# Fitting a minibinder to an SRPBCC family protein

The target, an SRPBCC family protein from Bacteroidota: MENLSSYESRIGKIRSGEEKIFNFVTDMRNFSRFLPGHTVENWEASADKCSFEVSPVGKSRISIVRKDPYNTVKYTGYGLNNTEFNLWVQLKELHANDTRVKLTIKADLNPGLKMLASKYIKDFLDKLVSGMEEFKDWDNTNC

The starting minibinder, 63 residues long: QKEEEEEEEKRELEEKLKQLKRFLKKLQEKWEDDDGDGDGKKYISLAKLFISFFIYMILLASL

A model of the two together, with the target as the first chain:
Amino acid sequence: MENLSSYESRIGKIRSGEEKIFNFVTDMRNFSRFLPGHTVENWEASADKCSFEVSPVGKSRISIVRKDPYNTVKYTGYGLNNTEFNLWVQLKELHANDTRVKLTIKADLNPGLKMLASKYIKDFLDKLVSGMEEFKDWDNTNC
Amino acid sequence: QKEEEEEEEKRELEEKLKQLKRFLKKLQEKWEDDDGDGDGKKYISLAKLFISFFIYMILLASL
Repeated sequence: MENLSSYESRIGKIRSGEEKIFNFVTDMRNFSRFLPGHTVENWEASADKCSFEVSPVGKSRISIVRKDPYNTVKYTGYGLNNTEFNLWVQLKELHANDTRVKLTIKADLNPGLKMLASKYIKDFLDKLVSGMEEFKDWDNTNC
Repeated sequence: QKEEEEEEEKRELEEKLKQLKRFLKKLQEKWEDDDGDGDGKKYISLAKLFISFFIYMILLASL
């Protein structure tokens, strides 16, 4: 019996166009420039996927598995014990340089943990949205 | 007896969750220190937030 947990962020407001945001988040190499080299080992990335090693997690992978330009990106994360979860980034441009964002995660969590972890997951998703709202370099695709 | 076992399982999961949260907080602080060497301001880049979240979810799902 599958026991998938689903969590959504708040709706964020990003001062950029959906195409710029979409193009930034759909190239996994944009995330590699800012990682600490000591903590994350054996980092490899292409546009659609990355892999890395972090103790105690071990080898982990993230792949972009769906791109619906310019409003939906779906990622799948893989890790320990064939763990798998999905993250959606949904964008809706309301006006020039005024885009709404929502993040959704689905994961198979232990039923007891499902209740206990919900606040922490929601808080982290909201932190991600806040980071996207504060980020200013959506145009920096040549790095 | 059955009720007591269920409460003990919940308590064990709560403790593991707290330990995981502390671990991830320490990891994020280390990442900030590596990047924060400059004008005295610390800034978590968007990339670190995304990757930290993925690590967090992988660890949660493994419990």

The site is largely hydrophobic, lined by the target's strands and helices. The binder's second helix supplies most of the contacts, while its first helix rests against target residues such as Thr39, Leu116 and Tyr120.

All structures and binding effects here are computed, not measured. Each trial modifies the baseline, meaning the best design so far. Residues belong to the binder unless identified as the target's.

## Trial 1

What's the verdict on arginine in place of Leu17, tryptophan in place of Phe54 and valine in place of Ile55?

Unfavourable, with weaker predicted binding. In the baseline, Leu17 meets target Leu113 and Leu116, Phe54 target Tyr75 and Phe85, and Ile55 target Phe52. The variant cannot be placed reliably, so buried charge, crowding and lost packing are only possible causes.

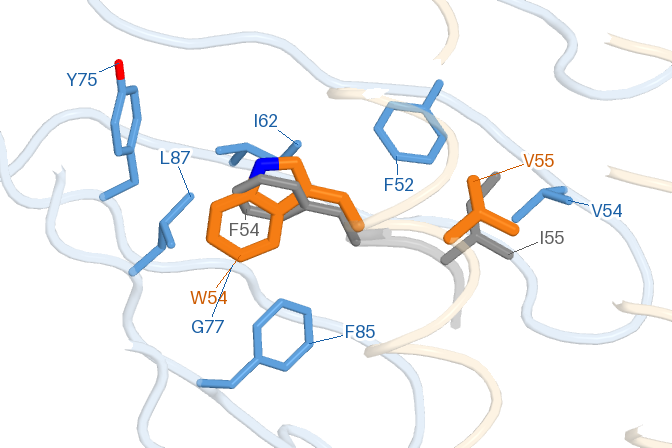
Trp54 and Val55 near target Phe52, Tyr75 and Phe85, with old side chains gray, new ones orange and target residues blue. In every panel, a dashed line is a polar contact in that particular model; the text counts only contacts that most of the models share.

## Trial 2

What do leucine in place of Lys21 and phenylalanine in place of Leu46 do to affinity?

They are predicted to raise it. Position 21 still rests on target Tyr120. Phe46 keeps leucine's contacts with target Met132, Phe135 and Trp138 and adds target Val25, Phe31, Leu128 and Gly131. The ring probably fills this pocket better, though either substitution could supply the gain. Both enter the baseline.

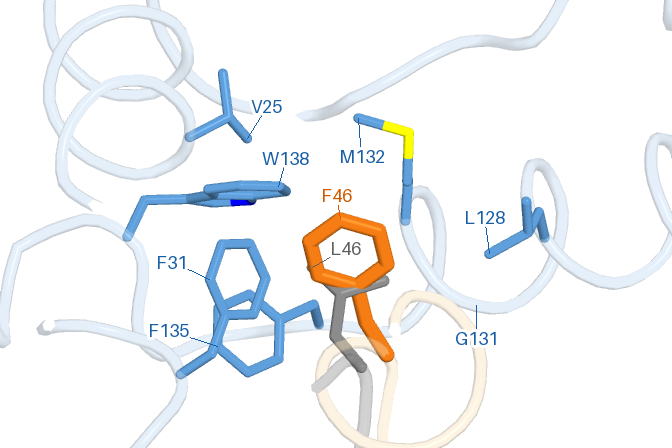
Phenylalanine in place of Leu46, among target Val25, Phe31, Met132 and Trp138.

## Trial 3

Does the variant with alanine in place of Ser52 hold the target more tightly?

Seemingly not; its modelled grip stays similar. Either side chain only grazes target Phe124, suggesting that the hydroxyl matters little. The baseline keeps serine.

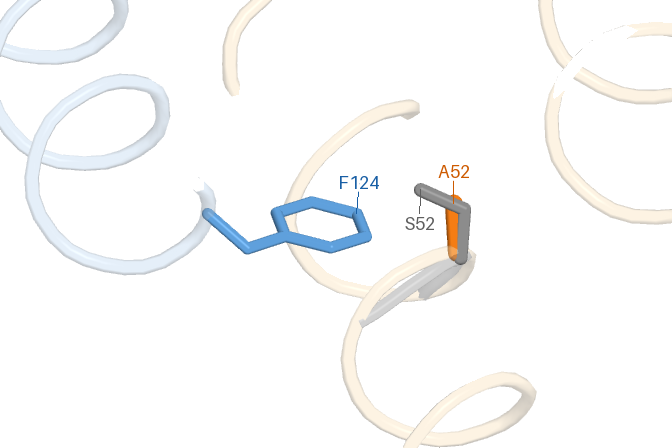
Alanine in place of Ser52, beside target Phe124.

## Trial 4

What's the verdict on leucine in place of Met57 and methionine in place of both Leu60 and Ser62?

Very unfavourable: predicted binding is much weaker. Baseline Met57 lies against target Phe85 and Ile105, Leu60 sits by target Ala117 and Ile121, and Ser62 brushes target Thr83. No dependable pose emerges, but the result hints that shape matters alongside hydrophobicity.

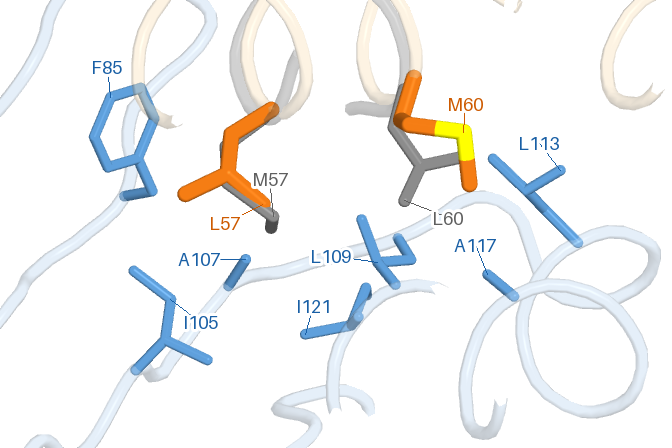
Leu57 and Met60 substitutions, near target Phe85, Ile105 and Ile121.

## Trial 5

How do asparagine in place of Gln28 and tyrosine in place of Leu60 affect affinity?

They sharply reduce it in the prediction. Gln28 only skims target Phe124 and Lys127, whereas Leu60 nestles among target Leu109, Leu113, Ala117 and Ile121. Tyrosine may be too bulky or polar there, although the variant's placement is uncertain.

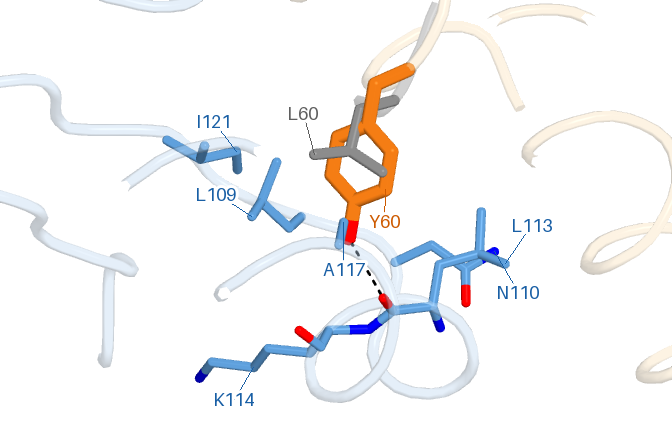
Tyrosine in place of Leu60, with target Leu109, Leu113 and Ile121.

## Trial 6

Is the hold tighter with isoleucine in place of Ser45 and methionine in place of Phe46?

Seemingly not; the computed grip loosens greatly. Ser45 hardly reaches target Phe34, while Phe46 occupies the pocket around target Phe31 and Phe135. Flexible methionine may replace the ring poorly, but there is no trustworthy pose, and either substitution could be responsible.

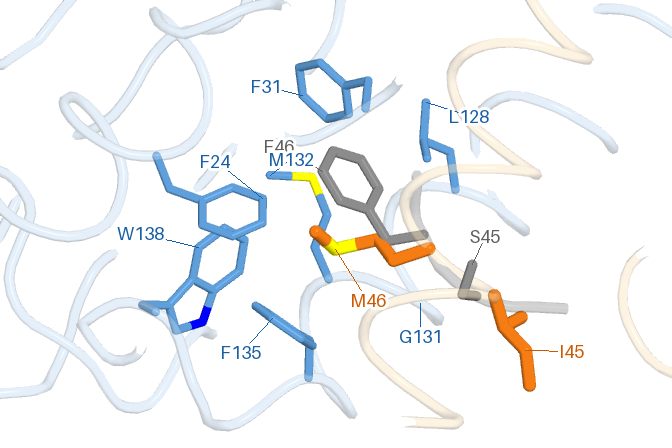
Met46 and Ile45 substitutions, with target Phe31, Met132 and Phe135.

## Trial 7

What's the verdict on serine in place of Leu49, arginine in place of Tyr56 and glutamate in place of Ala61?

Neutral: predicted binding is about the same, and the baseline stands. Ser49 gives up leucine's contact with target Lys127, and Arg56 brings a like charge near that lysine. Glu61 packs against target Phe85 and hydrogen-bonds to the backbone of target Asp108. Gains and losses may cancel.

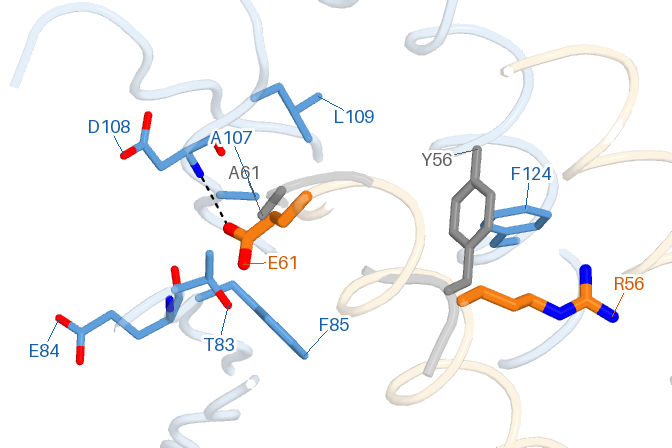
Glu61 and Arg56 substitutions, with target Phe85, Asp108 and Phe124.

## Trial 8

What do glutamine in place of Lys48 and serine in place of Phe50 do to affinity?

They are expected to reduce it. Lys48 leans on target Phe34 and Pro36, and Phe50 reaches target Phe31, Tyr75, Leu87 and Leu128. Small, polar serine would plausibly leave a hydrophobic hollow unfilled, though the new contacts are unresolved.

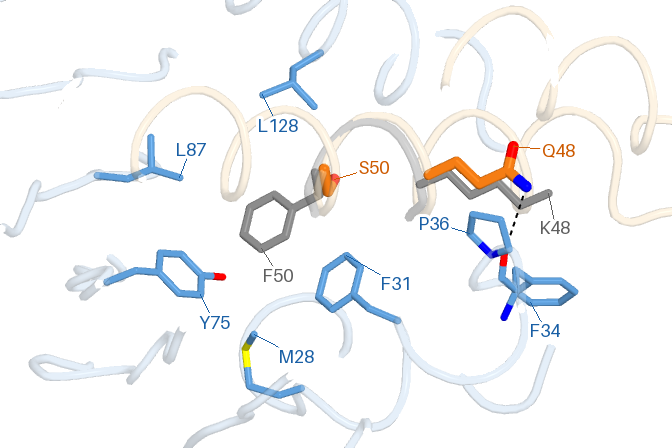
Ser50 and Gln48 substitutions, with target Phe31, Phe34 and Tyr75.

## Trial 9

Does phenylalanine in place of Tyr56 give a tighter hold?

Seemingly yes, by prediction, and it joins the baseline. Both rings contact target Ile121 and Phe124. Only the hydroxyl is removed, so this nonpolar patch probably prefers a ring with no polar group to strip of water.

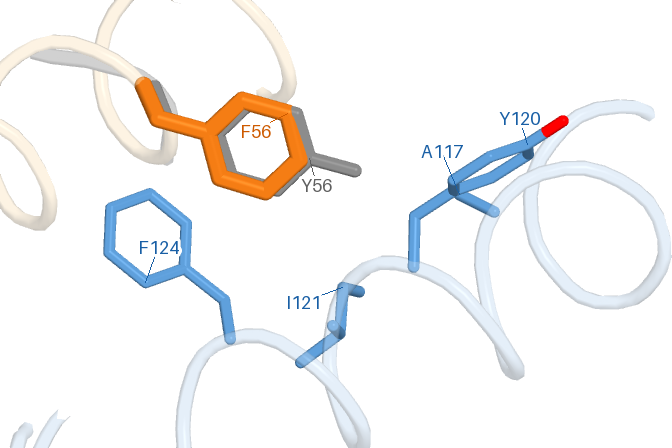
Phenylalanine in place of Tyr56, beside target Tyr120, Ile121 and Phe124.

## Trial 10

What's the verdict on valine in place of both Ala47 and Ala61, with leucine in place of Ile55?

Favourable: predicted binding improves. Val47 adds target Phe24 to its contacts, Leu55 adds target Val57, and Val61 settles against target Phe85 where alanine made only glancing contacts. Fuller hydrophobic packing is a likely reason, though individual shares are unknown. All three are carried forward.

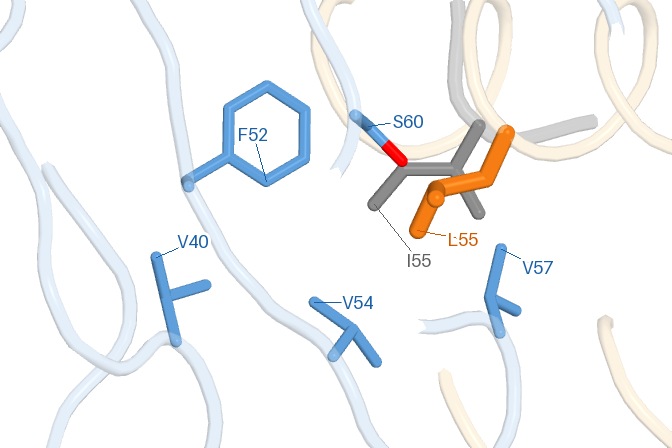
Leucine in place of Ile55, with target Phe52, Val54 and Val57.

## Trial 11

What happens to affinity with arginine in place of Ser45, valine in place of Met57 and isoleucine in place of Leu63?

It is predicted to fall. Unlike serine, Arg45 forms a salt bridge with target Glu134. Position 57 still meets target Phe85 and Ile105, and position 63 target Leu113. These contacts do not explain the decline, though Gln28 loses its hydrogen bond to target Lys127.

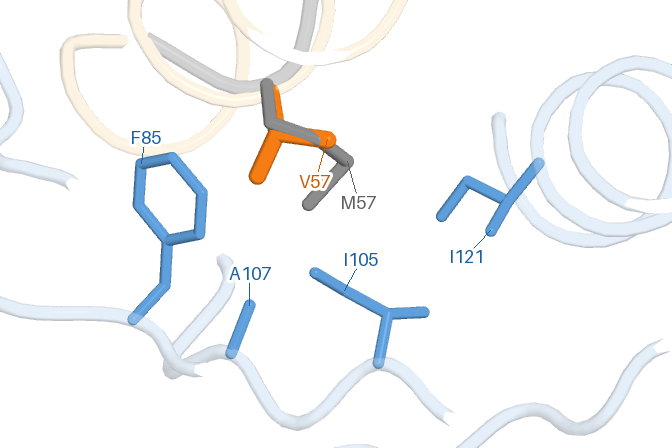
Valine in place of Met57, near target Phe85 and Ile105.

## Trial 12

Does the binder hold on more tightly with aspartate in place of Gly40 and asparagine in place of Leu49?

Seemingly not; its modelled grip is far looser. Asp40 gains a contact with target Phe34, and Asn49, like leucine, touches target Lys127. Placing charge against an aromatic ring or restricting the loop may be costly. Polarity at 49 is an incomplete explanation, since trial 7 tolerates serine.

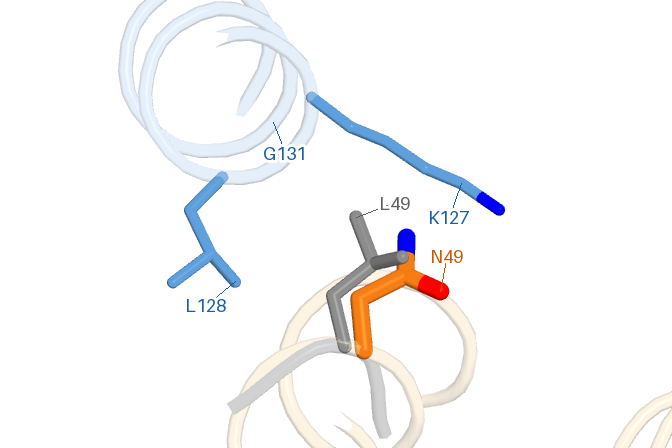
Asparagine in place of Leu49, beside target Lys127 and Leu128.

## Trial 13

What's the verdict on asparagine in place of both Phe46 and Phe50, with proline in place of Leu49?

Strongly unfavourable, with much weaker predicted binding and no reliable pose. Both baseline rings contact target Phe31, and Leu49 meets target Lys127. Asparagine probably sacrifices hydrophobic packing, while proline may distort the helix.

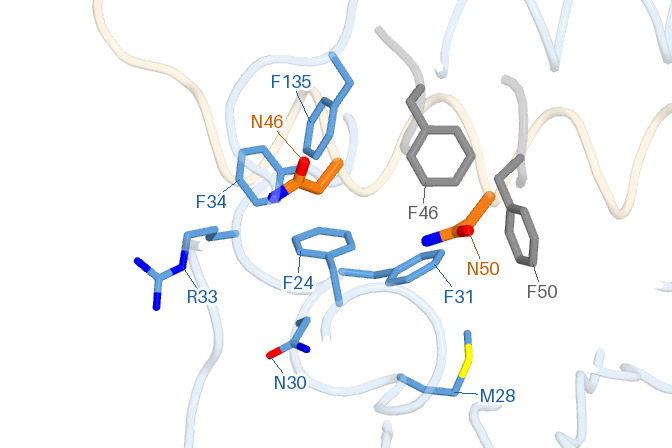
Asn46 and Asn50 substitutions overlaid on the baseline's pose, near target Phe24, Phe31 and Phe135.

## Trial 14

What do arginine in place of Ser45 and valine in place of Met57 do to affinity?

They greatly reduce the computed affinity. Arg45 again pairs with target Glu134, and Val57 retains methionine's contacts with target Phe85 and Ile105. Comparison with trial 11 suggests that Ile63 softens the loss there, for reasons the contacts leave unclear.

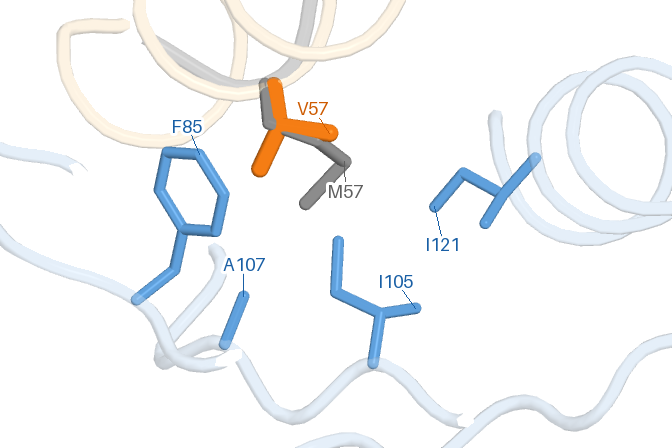
Valine in place of Met57, with target Phe85, Ile105 and Ile121.

## Trial 15

Is the grip firmer with alanine in place of Phe46, tryptophan in place of Lys48 and leucine in place of Met57?

Seemingly not; it is predicted to be far weaker. Ala46 keeps only target Met132 and Phe135 of the ring's partners. Position 48 shifts from target Pro36 to target Phe34, and position 57 keeps its neighbours. The vacated pocket is a plausible cause, though not an isolated one.

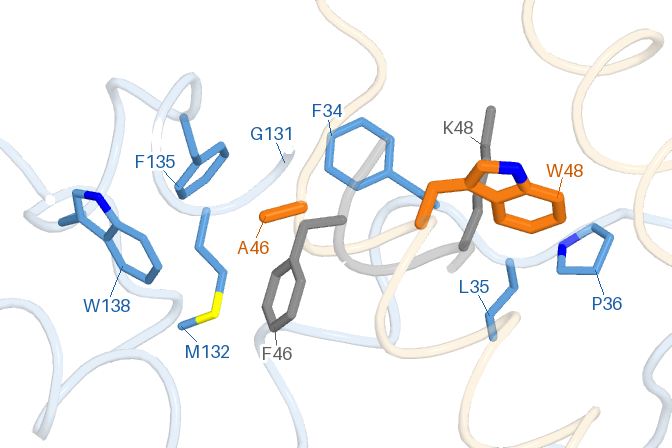
Ala46 and Trp48 substitutions, with target Phe34, Met132 and Phe135.

## Trial 16

What's the verdict on phenylalanine in place of Tyr43?

Unfavourable, with weaker modelled binding. Neither ring touches the target consistently from this loop, so direct contacts offer no explanation. Elsewhere, Lys48 loses target Pro36 and Phe56 loses target Tyr120, hinting at an indirect shift.

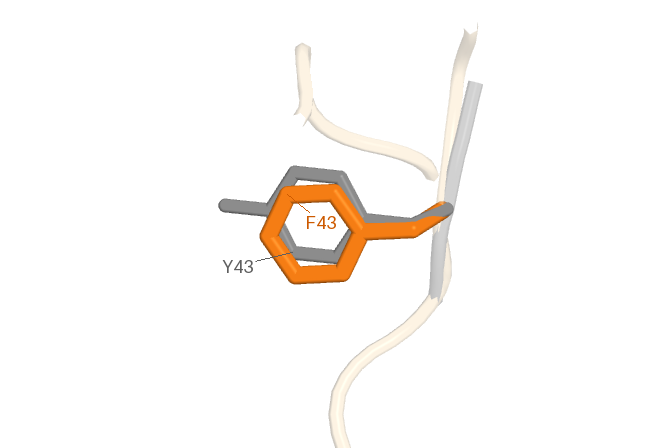
Phenylalanine in place of Tyr43, with no target residue near enough to draw.

## Trial 17

What does arginine in place of Ser45 do to affinity on its own?

It lowers predicted affinity steeply. Neither residue makes a lasting target contact here, but nearby Phe46 loses target Val25 and Val47 loses target Phe24. Arginine may unsettle the start of the second helix, which would also fit trials 11 and 14.

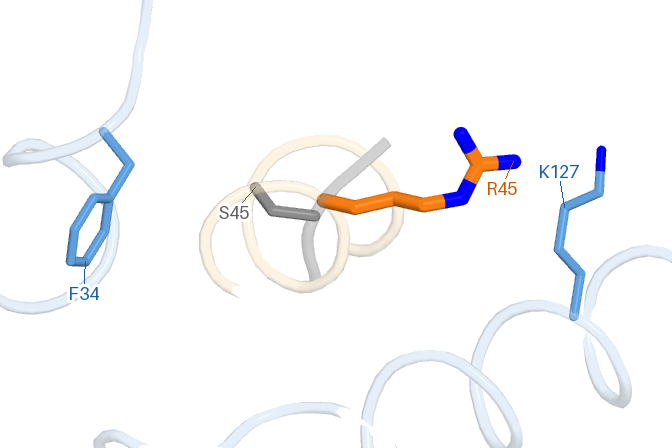
Arginine in place of Ser45, with target Phe34 and Lys127.

## What this target wants

The best design comes from trial 10 and is predicted to bind far better than the start. It carries Leu21, Phe46, Val47, Leu55, Phe56 and Val61.

Its sequence: QKEEEEEEEKRELEEKLKQLLRFLKKLQEKWEDDDGDGDGKKYISFVKLFISFFLFMILLVSL

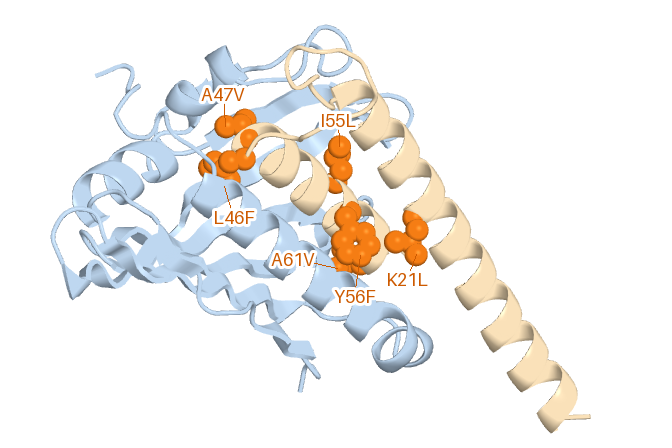
The final complex, with the target pale blue, the binder pale orange and side chains that differ from the start as orange spheres.

The predictions favour a closely fitting hydrophobic second helix. Phenylalanines at 46, 50, 53 and 54 sit among the target's aromatic and aliphatic side chains, and position 56 does better with phenylalanine than tyrosine. Valine at 47 and 61, leucine at 55 and 60, and methionine at 57 fill the surrounding space, while Leu17 and Leu21 cover target Tyr120. Most of these preferences rest on contacts or grouped substitutions.

The predictions argue against arginine at 45, even when it forms a salt bridge, and against phenylalanine at 43: loop residues can matter without steady target contact. More tentatively, they disfavour small or polar side chains at 46 and 50, a bulky ring at 60, and proline within the second helix.